# An antibody Fv against the helical face of SrfA

A tryptophan sits on a helix of SrfA, a protein from Gammaproteobacteria, and offers a broad ring for a binder to lean on. The surrounding site mixes leucines and other aromatics with several arginines.

Target sequence: MAEPQDKYTRRTGRTWADDQATYNRLREEADAARQKLRESGYSGAEYDQLRQAAFDLNRKANQYWEQMLSDLRQED

Starting Fv: VH: QVQLVQSGAEVKKPGASVKVSCKAFGYDLTDYFIHWVRQAPGQGLEWVGWIFFILNTTNYAQKFQGRVTMTRDTSISTAYMELSRLRSDDTAVYYCARNFSPFSGLDIWGQGTMVTVSS VL: DIQMTQSPSSVSASVGDRVTIACRASESVDFDLNWYQQRPGKAPQLLIYADDNLQSGVPSRFSGSGSGTDFTLTINSLQPEDFATYYCQQSLNNPWTFGGGTKLEIK

Modelled complex:
């Protein structure tokens, strides 16, 4: 019997652990963008740009996780 | 109808353990995280942890680390939470709830299981 | 841990009123702030996720707003069925944490 993680590796050519590490790095980038947004005081000339950057990075991390779940659940 | 149905109320003595079950109807839990959240009488909500059902991986709030174990049985679509070395301040309603990803809210909740710890 | 502080702890209002409930996080939780309604004797139900997104089936009189550390749940034209306790919750960092709750009583 193949475990879900073994099937994941065959389907993607990557391990779940490696992709989780990539997801964690994307999450850290989103958190850094949130920090910059916080440091702006949620106002000022750069606010809209900083908010959009944080939003985009957060969405990128979420999309990566959702793709990992999709690949994990794929039926053969 | 998608729902989570929990086991019945429990009365325990200090030092004992309790195991609460959470069975899914109308869908397959392998696609979801199951969270456990408790609520002491007259108090607010407190997150205990989650189990990622398909991979059988867990994440517990530090407060419960070492006392809580979350498990599952995929053949009957059931998640479990076991809390050991019970104290009177563990008296609470224990809820199971699901979400699809770590960034979503808890969209389906069980009815709750009252656990009373008294001497 | 990210501490979540709600205010007021309780509010009494009339049908038709506009009610606001505040939630403050000890750290920024942008995009990961959720709101729940809990009627007496019932499990919580999700109202708002990701700061301001209305959960399917929730009436449009409910809305979420705010950013950073300060968020607001608004109920426009309060209805009798809105008698409940409301909780904010952050899902950014482990442990997930909830506000202390705001009990809404209908006059």
């Amino acid at each position: 019997m193949a475990e879900p993680q073994d099937k994941y590796t065959r389907r993607t050519g990557r391990t779940w652990a490696d992709d989780q590490a990539t997801y964690n790095r994307l999450r850290e980038e989103a958190d850094a963008a949130r920090q910059k947004l916080r440091e702006s005081g949620y106002s000022g000339a750069e606010y809209d740009q900083l908010r959009q950057a944080a939003f985009d990075l957060n969405r990128k991390a979420n999309q990566y996780w959702e793709q990992m779940l999709s690949d994990l659940r794929q039926e053969d | 109808q998608v729902q989570l149905v929990q086991s019945g109320a429990e009365v325990k003595k200090p030092g004992a353990s309790v195991k609460v079950s959470c069975k899914a109807f109308g869908y397959d839990l392998t696609d979801y995280f199951i969270h456990w959240v408790r609520q002491a009488p007259g108090q607010g909500l407190e997150w205990v942890g989650w189990i990622f059902f398909i991979l059988n991986t867990t994440n517990y709030a530090q407060k419960f680390q070492g006392r809580v174990t979350m498990t599952r049985d995929t053949s009957i679509s059931t998640a479990y939470m076991e809390l050991s070395r019970l104290r009177s301040d563990d008296t609470a309603v224990y809820y199971c709830a699901r979400n699809f990803s770590p960034f979503s809210g808890l969209d389906i909740w069980g009815q709750g299981t009252m656990v009373t710890v008294s001497s | 841990d990210i501490q979540m502080t709600q205010s007021p702890s309780s509010v009494s209002a009339s049908v038709g009123d506009r009610v606001t409930i505040a939630c403050r996080a000890s750290e920024s939780v942008d995009f990961d702030l959720n709101w729940y309604q809990q009627r007496p004797g019932k499990a919580p139900q999700l109202l708002i996720y990701a700061d301001d997104n209305l959960q399917s089936g929730v009436p449009s009189r409910f809305s979420g707003s705010g950013s950073g550390t300060d968020f607001t749940l608004t109920i426009n034209s309060l209805q009798p069925e809105d008698f409940a306790t409301y909780y904010c919750q952050q899902s950014l960092n482990n442990p997930w944490t909830f506000g202390g709750g705001t009990k809404l009583e209908i006059k």

All structures and binding outcomes here come from computation, not measurement. Numbering is sequential along each chain and follows no antibody scheme. Each step mutates the parent sequence, meaning the best design so far, which changes only when a variant is adopted.

## The heavy-chain loops and their light-chain neighbour

Step 1 pairs heavy-chain F52->L with light-chain D30->G. F52, in CDR-H2, lies against target W16, W65 and L69, while D30, in CDR-L1, hydrogen-bonds to target R34 and Y42. The variant is predicted to perform far worse than the parent sequence, and no reliable pose emerges. Lost aromatic surface or a looser loop could be responsible.

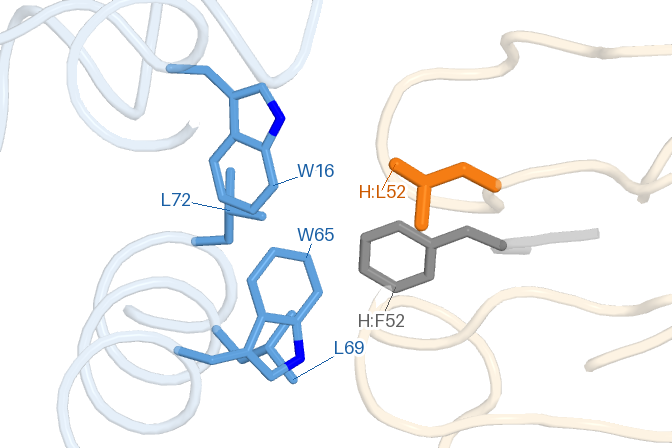
Heavy-chain F52->L, with the old side chain gray, the new one orange, and target W16, W65, L69 and L72 blue. In every panel, a dashed line is a polar contact in that particular model; a bond that most other predictions lack is treated as absent in the text.

Step 2 makes heavy-chain F100->W in CDR-H3, where phenylalanine rests on target R73. With this mutation, the target is expected to be held about equally tightly. The tryptophan finds no lasting contact, suggesting that the position contributes little in this pose. F100 stays.

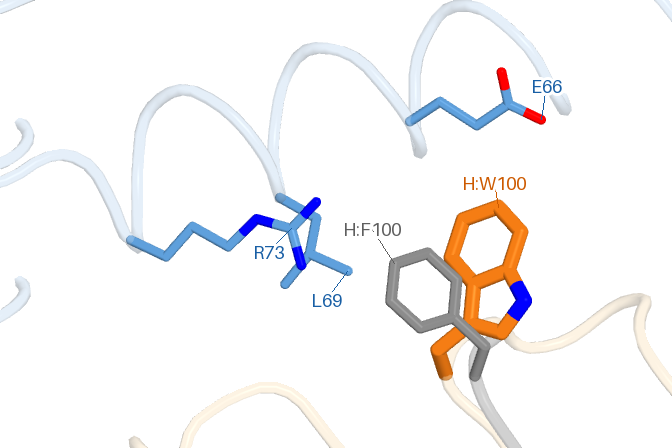
Heavy-chain F100->W beside target E66, L69 and R73.

Step 3 makes heavy-chain S101->Y, replacing a CDR-H3 serine that only grazes target W65. The predicted interface is far better, and the mutation is adopted. Tyrosine lies against target N62 and W65 and hydrogen-bonds to E66, plausibly filling space that serine cannot reach.

The pose also shifts. Heavy-chain D28 gains a salt bridge to target R73, heavy-chain D31 meets target L69, and heavy-chain F100 gains a backbone hydrogen bond to target W65. A few contacts lapse, including ones to target P4 and Y42.

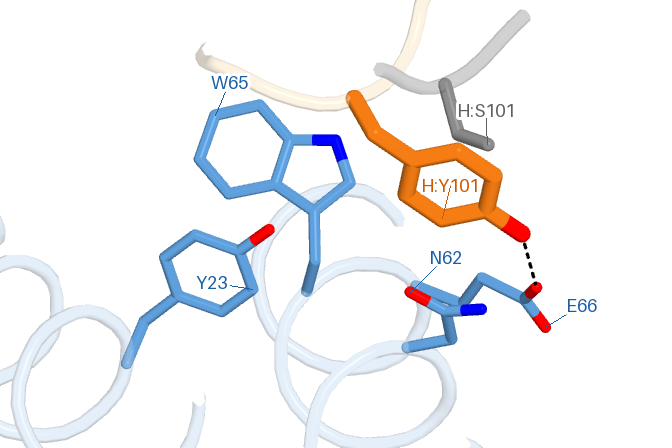
Heavy-chain S101->Y among target Y23, N62, W65 and E66.

Step 4 combines heavy-chain T30->V and F100->W. T30, in CDR-H1, touches target R73, and F100 now covers target W65, E66 and L69. The modelled complex appears far less stable. In a shifted pose, V30 has no steady partner and W100 trades target W65 for R73. Step 2 cannot clear the tryptophan of blame, because its surroundings have since changed.

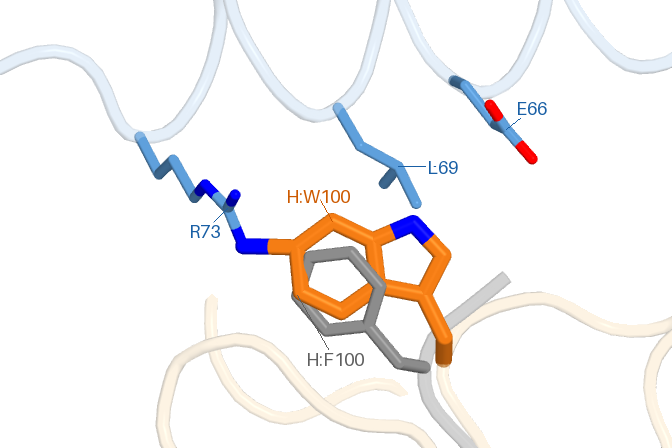
Heavy-chain F100->W near target E66, L69 and R73, with the old binder laid onto the new pose.

Step 5 makes heavy-chain P102->Y and F103->Q in CDR-H3. The proline sits against target Y23 and W65, the phenylalanine against target R27. Modelling suggests a large loss of affinity and gives no dependable pose. Losing either proline's rigidity or phenylalanine's flat face might unsettle the loop.

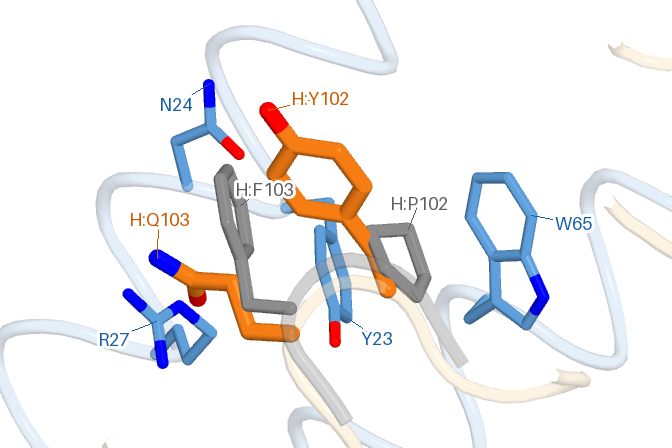
Heavy-chain P102->Y and F103->Q, laid onto the earlier pose, with target Y23, N24, R27 and W65.

Step 6 makes heavy-chain Y101->H, replacing the ring that meets target N62, W65 and E66. The change is predicted to hurt binding greatly. Histidine keeps all three partners, even the hydrogen bond, but the pose moves and the bridge from heavy-chain D28 to target R73 disappears. Tyrosine's larger ring may seat the loop better.

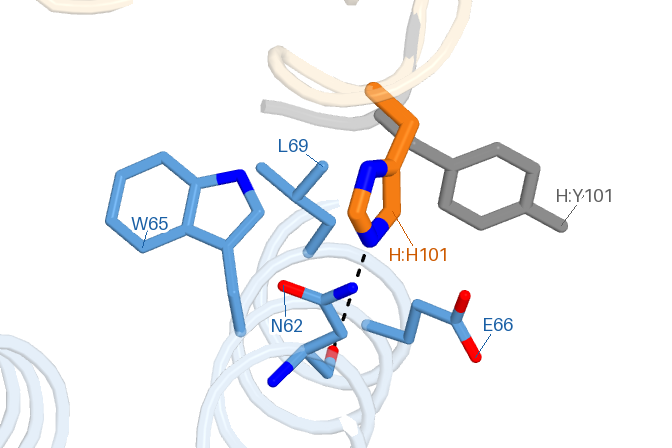
Heavy-chain Y101->H near target N62, W65, E66 and L69, with the old binder laid onto the new pose.

Step 7 makes heavy-chain D31->I in CDR-H1, where aspartate touches target L69 and forms a salt bridge with R73. The variant is predicted to perform on par with the parent sequence, so the aspartate stays. Isoleucine simply rests on target R73, and nonpolar contact perhaps offsets the lost charge pair.

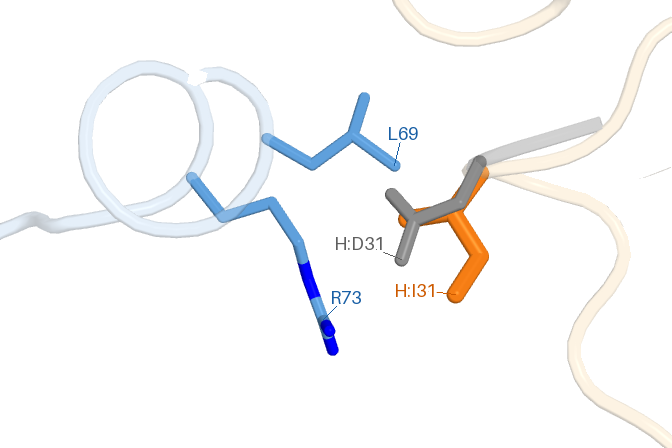
Heavy-chain D31->I beside target L69 and R73.

## The light-chain edge and CDR-H3

Step 8 makes light-chain D30->S, removing an aspartate that now pairs with target R38. The target is expected to be held more tightly, and the mutation is adopted. Serine only brushes that arginine. Elsewhere, heavy-chain F103 gains contact with target Y23, and heavy-chain D28 loses its salt bridge. These contacts do not readily explain the gain.

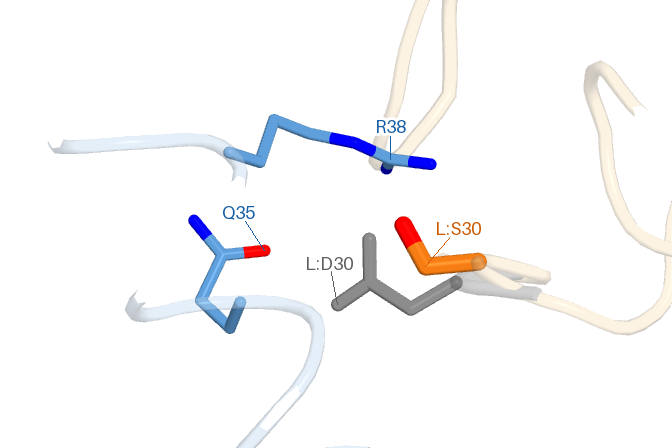
Light-chain D30->S beside target Q35 and R38.

Step 9 makes heavy-chain P102->V, at the proline touching target Y23 and W65. The predicted interface is far worse, with no trustworthy pose. Valine is similar in size, so proline's ring shape or backbone restraint probably matters.

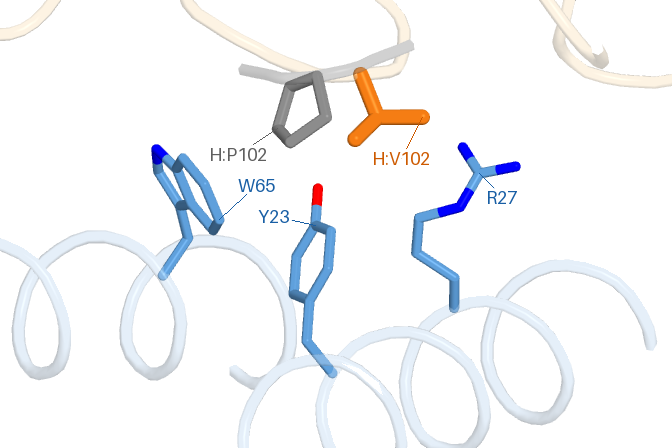
Heavy-chain P102->V, laid onto the earlier pose, with target Y23, R27 and W65.

Step 10 tries heavy-chain Y101->H in the updated parent sequence, where tyrosine still engages target N62, W65 and E66. The modelled complex appears far less stable. Histidine touches the first two but loses the hydrogen bond to E66. Since that bond survives in step 6, ring size and character are the likelier common cause.

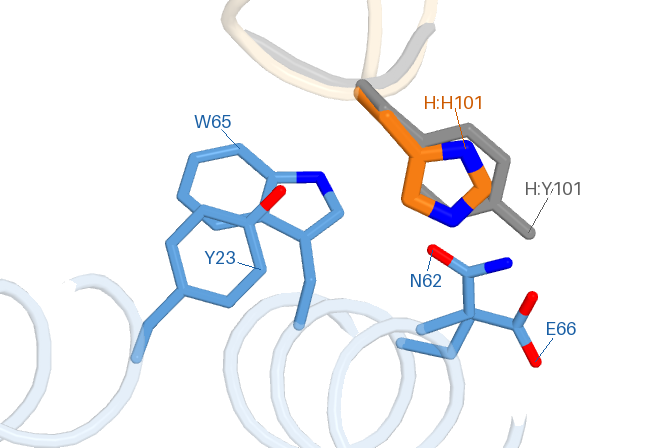
Heavy-chain Y101->H among target Y23, N62, W65 and E66.

Step 11 combines light-chain F31->D and D52->W. F31, in CDR-L1, spans target D31, R34, Q35 and R38, while D52, in CDR-L2, pairs with target R38. Modelling suggests that the binder loses much of its affinity. The new aspartate bridges to target R34 and R38 but sits near the negative target D31, and the tryptophan has no stable partner. Repulsion, reduced packing and the lost D52 bridge could each contribute.

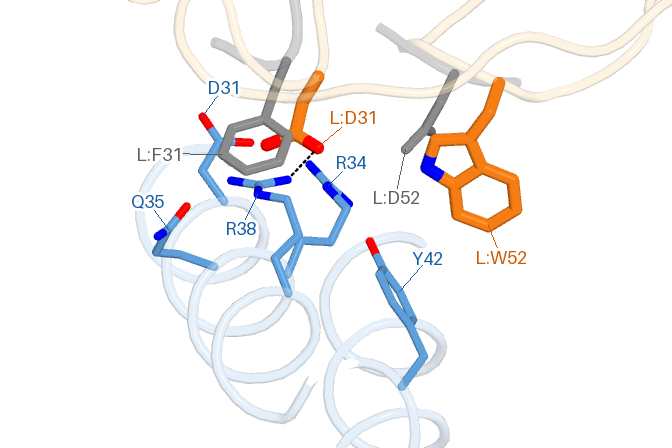
Light-chain F31->D and D52->W with target D31, R34, Q35, R38 and Y42.

Step 12 makes heavy-chain P102->M, again at the contact with target Y23 and W65. The change is predicted to hurt binding severely. Methionine keeps target W65 but exchanges Y23 for Q20. A flexible chain seems unable to reproduce proline's compact fit.

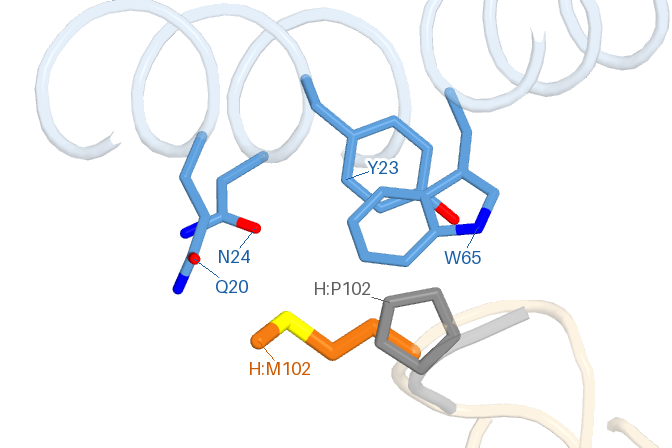
Heavy-chain P102->M among target Q20, Y23, N24 and W65.

Step 13 pairs heavy-chain Y101->E with light-chain F31->D. The tyrosine meets target N62, W65 and E66, and the phenylalanine lies along the target helix from D31 to R38. The variant is predicted to perform far worse and cannot be placed with confidence. Both mutations swap a ring for an acid near a target acid, so either may be costly.

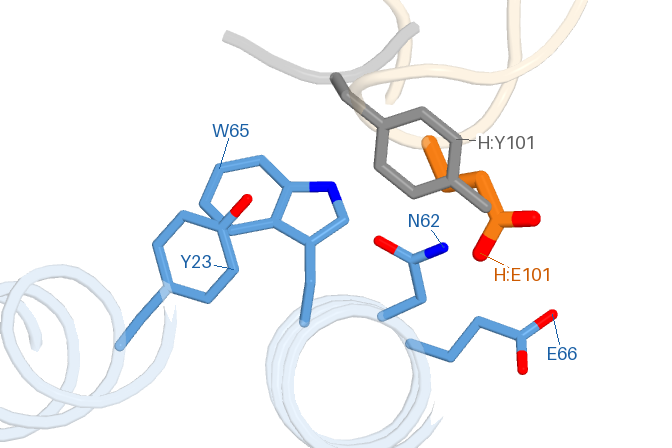
Heavy-chain Y101->E with target Y23, N62, W65 and E66.

## Around target R27, R34 and R38

Step 14 makes light-chain D32->E in CDR-L1 and D51->A in CDR-L2. These aspartates form salt bridges with target R27 and R38, respectively. The target is expected to be held more tightly, and both mutations are adopted.

Both bridges vanish: E32 lies near the like-charged target D31, and A51 scarcely reaches target R34. However, light-chain framework S67 gains a hydrogen bond to target Q35, and heavy-chain D28 regains target R73. The benefit may be indirect, and neither mutation can be credited alone.

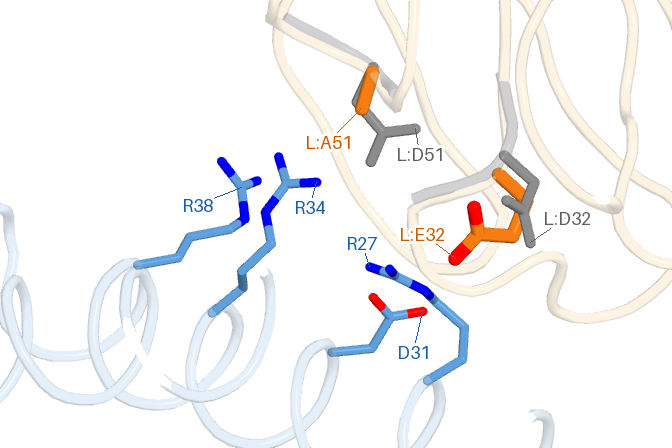
Light-chain D32->E and D51->A with target R27, D31, R34 and R38.

Step 15 combines heavy-chain F33->W with light-chain D52->T. F33, in CDR-H1, leans on target W65, and D52 now pairs with target R34. The predicted interface is far worse, and the pose is uncertain. Crowding by the larger ring and loss of the charge pair are both plausible causes.

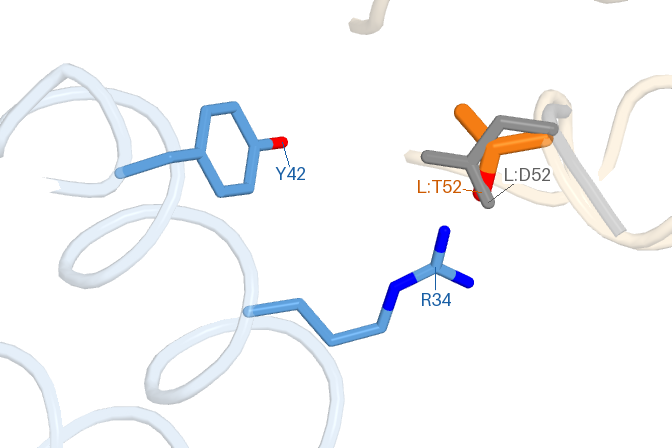
Light-chain D52->T, laid onto the earlier pose, with target R34 and Y42.

Step 16 makes only light-chain D52->N, at that salt bridge to target R34. The modelled complex appears far less stable. Asparagine still hydrogen-bonds to the arginine, while heavy-chain D28 and T30 lose target R73. Because the amide nearly matches aspartate in shape, the negative charge is probably what counts.

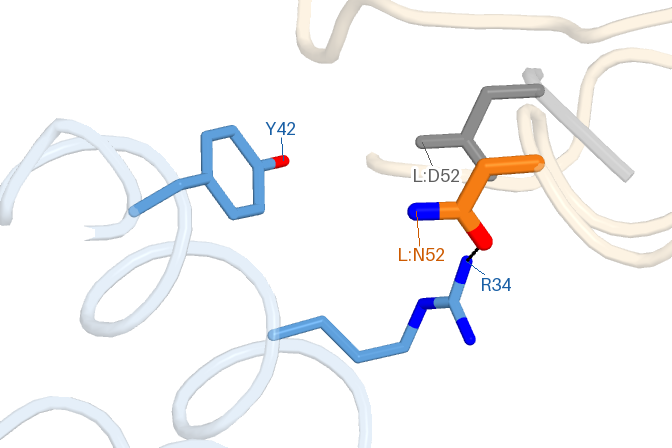
Light-chain D52->N beside target R34 and Y42.

Step 17 makes light-chain E32->D and W96->Y. E32 sits near target D31, and W96, in CDR-L3, has no persistent target contact. Modelling suggests that affinity is roughly retained, and the parent sequence stands. Aspartate recovers the bridge to target R27 but remains near target D31, so attraction and repulsion may partly cancel. The tyrosine finds no steady partner either.

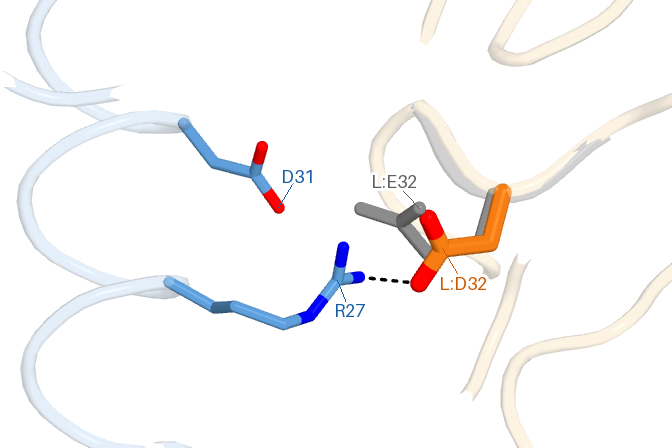
Light-chain E32->D beside target R27 and D31.

## The interface as a whole

The best design comes from step 14 and is predicted to bind far better than the start. It carries heavy-chain S101->Y and light-chain D30->S, D32->E and D51->A.

Final Fv: VH: QVQLVQSGAEVKKPGASVKVSCKAFGYDLTDYFIHWVRQAPGQGLEWVGWIFFILNTTNYAQKFQGRVTMTRDTSISTAYMELSRLRSDDTAVYYCARNFYPFSGLDIWGQGTMVTVSS VL: DIQMTQSPSSVSASVGDRVTIACRASESVSFELNWYQQRPGKAPQLLIYAADNLQSGVPSRFSGSGSGTDFTLTINSLQPEDFATYYCQQSLNNPWTFGGGTKLEIK

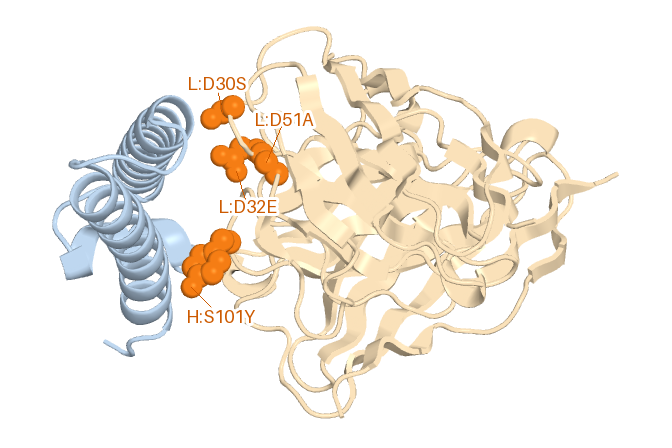
The whole final complex, with the target pale blue, the binder pale orange, and side chains that differ from the start as orange spheres.

The predictions favor a cluster of heavy-chain rings around target W65. The clearest preferences are tyrosine at 101, which also reaches target N62 and E66, and proline at 102. Phenylalanines at 33, 52 and 100 complete the cluster, although the case for keeping them rests on paired mutations. Heavy-chain 31 accepts aspartate or isoleucine.

On the light-chain side, the predictions favor aspartate at 52 facing target R34, serine over aspartate at 30, and probably phenylalanine at 31. Alanine at 51 appears compatible with either acid at 32. They disfavor neutralizing light-chain D52, shrinking heavy-chain Y101, replacing heavy-chain P102, and trading interface rings for acids. Despite this target's many arginines, more salt bridges do not reliably mean better predicted binding.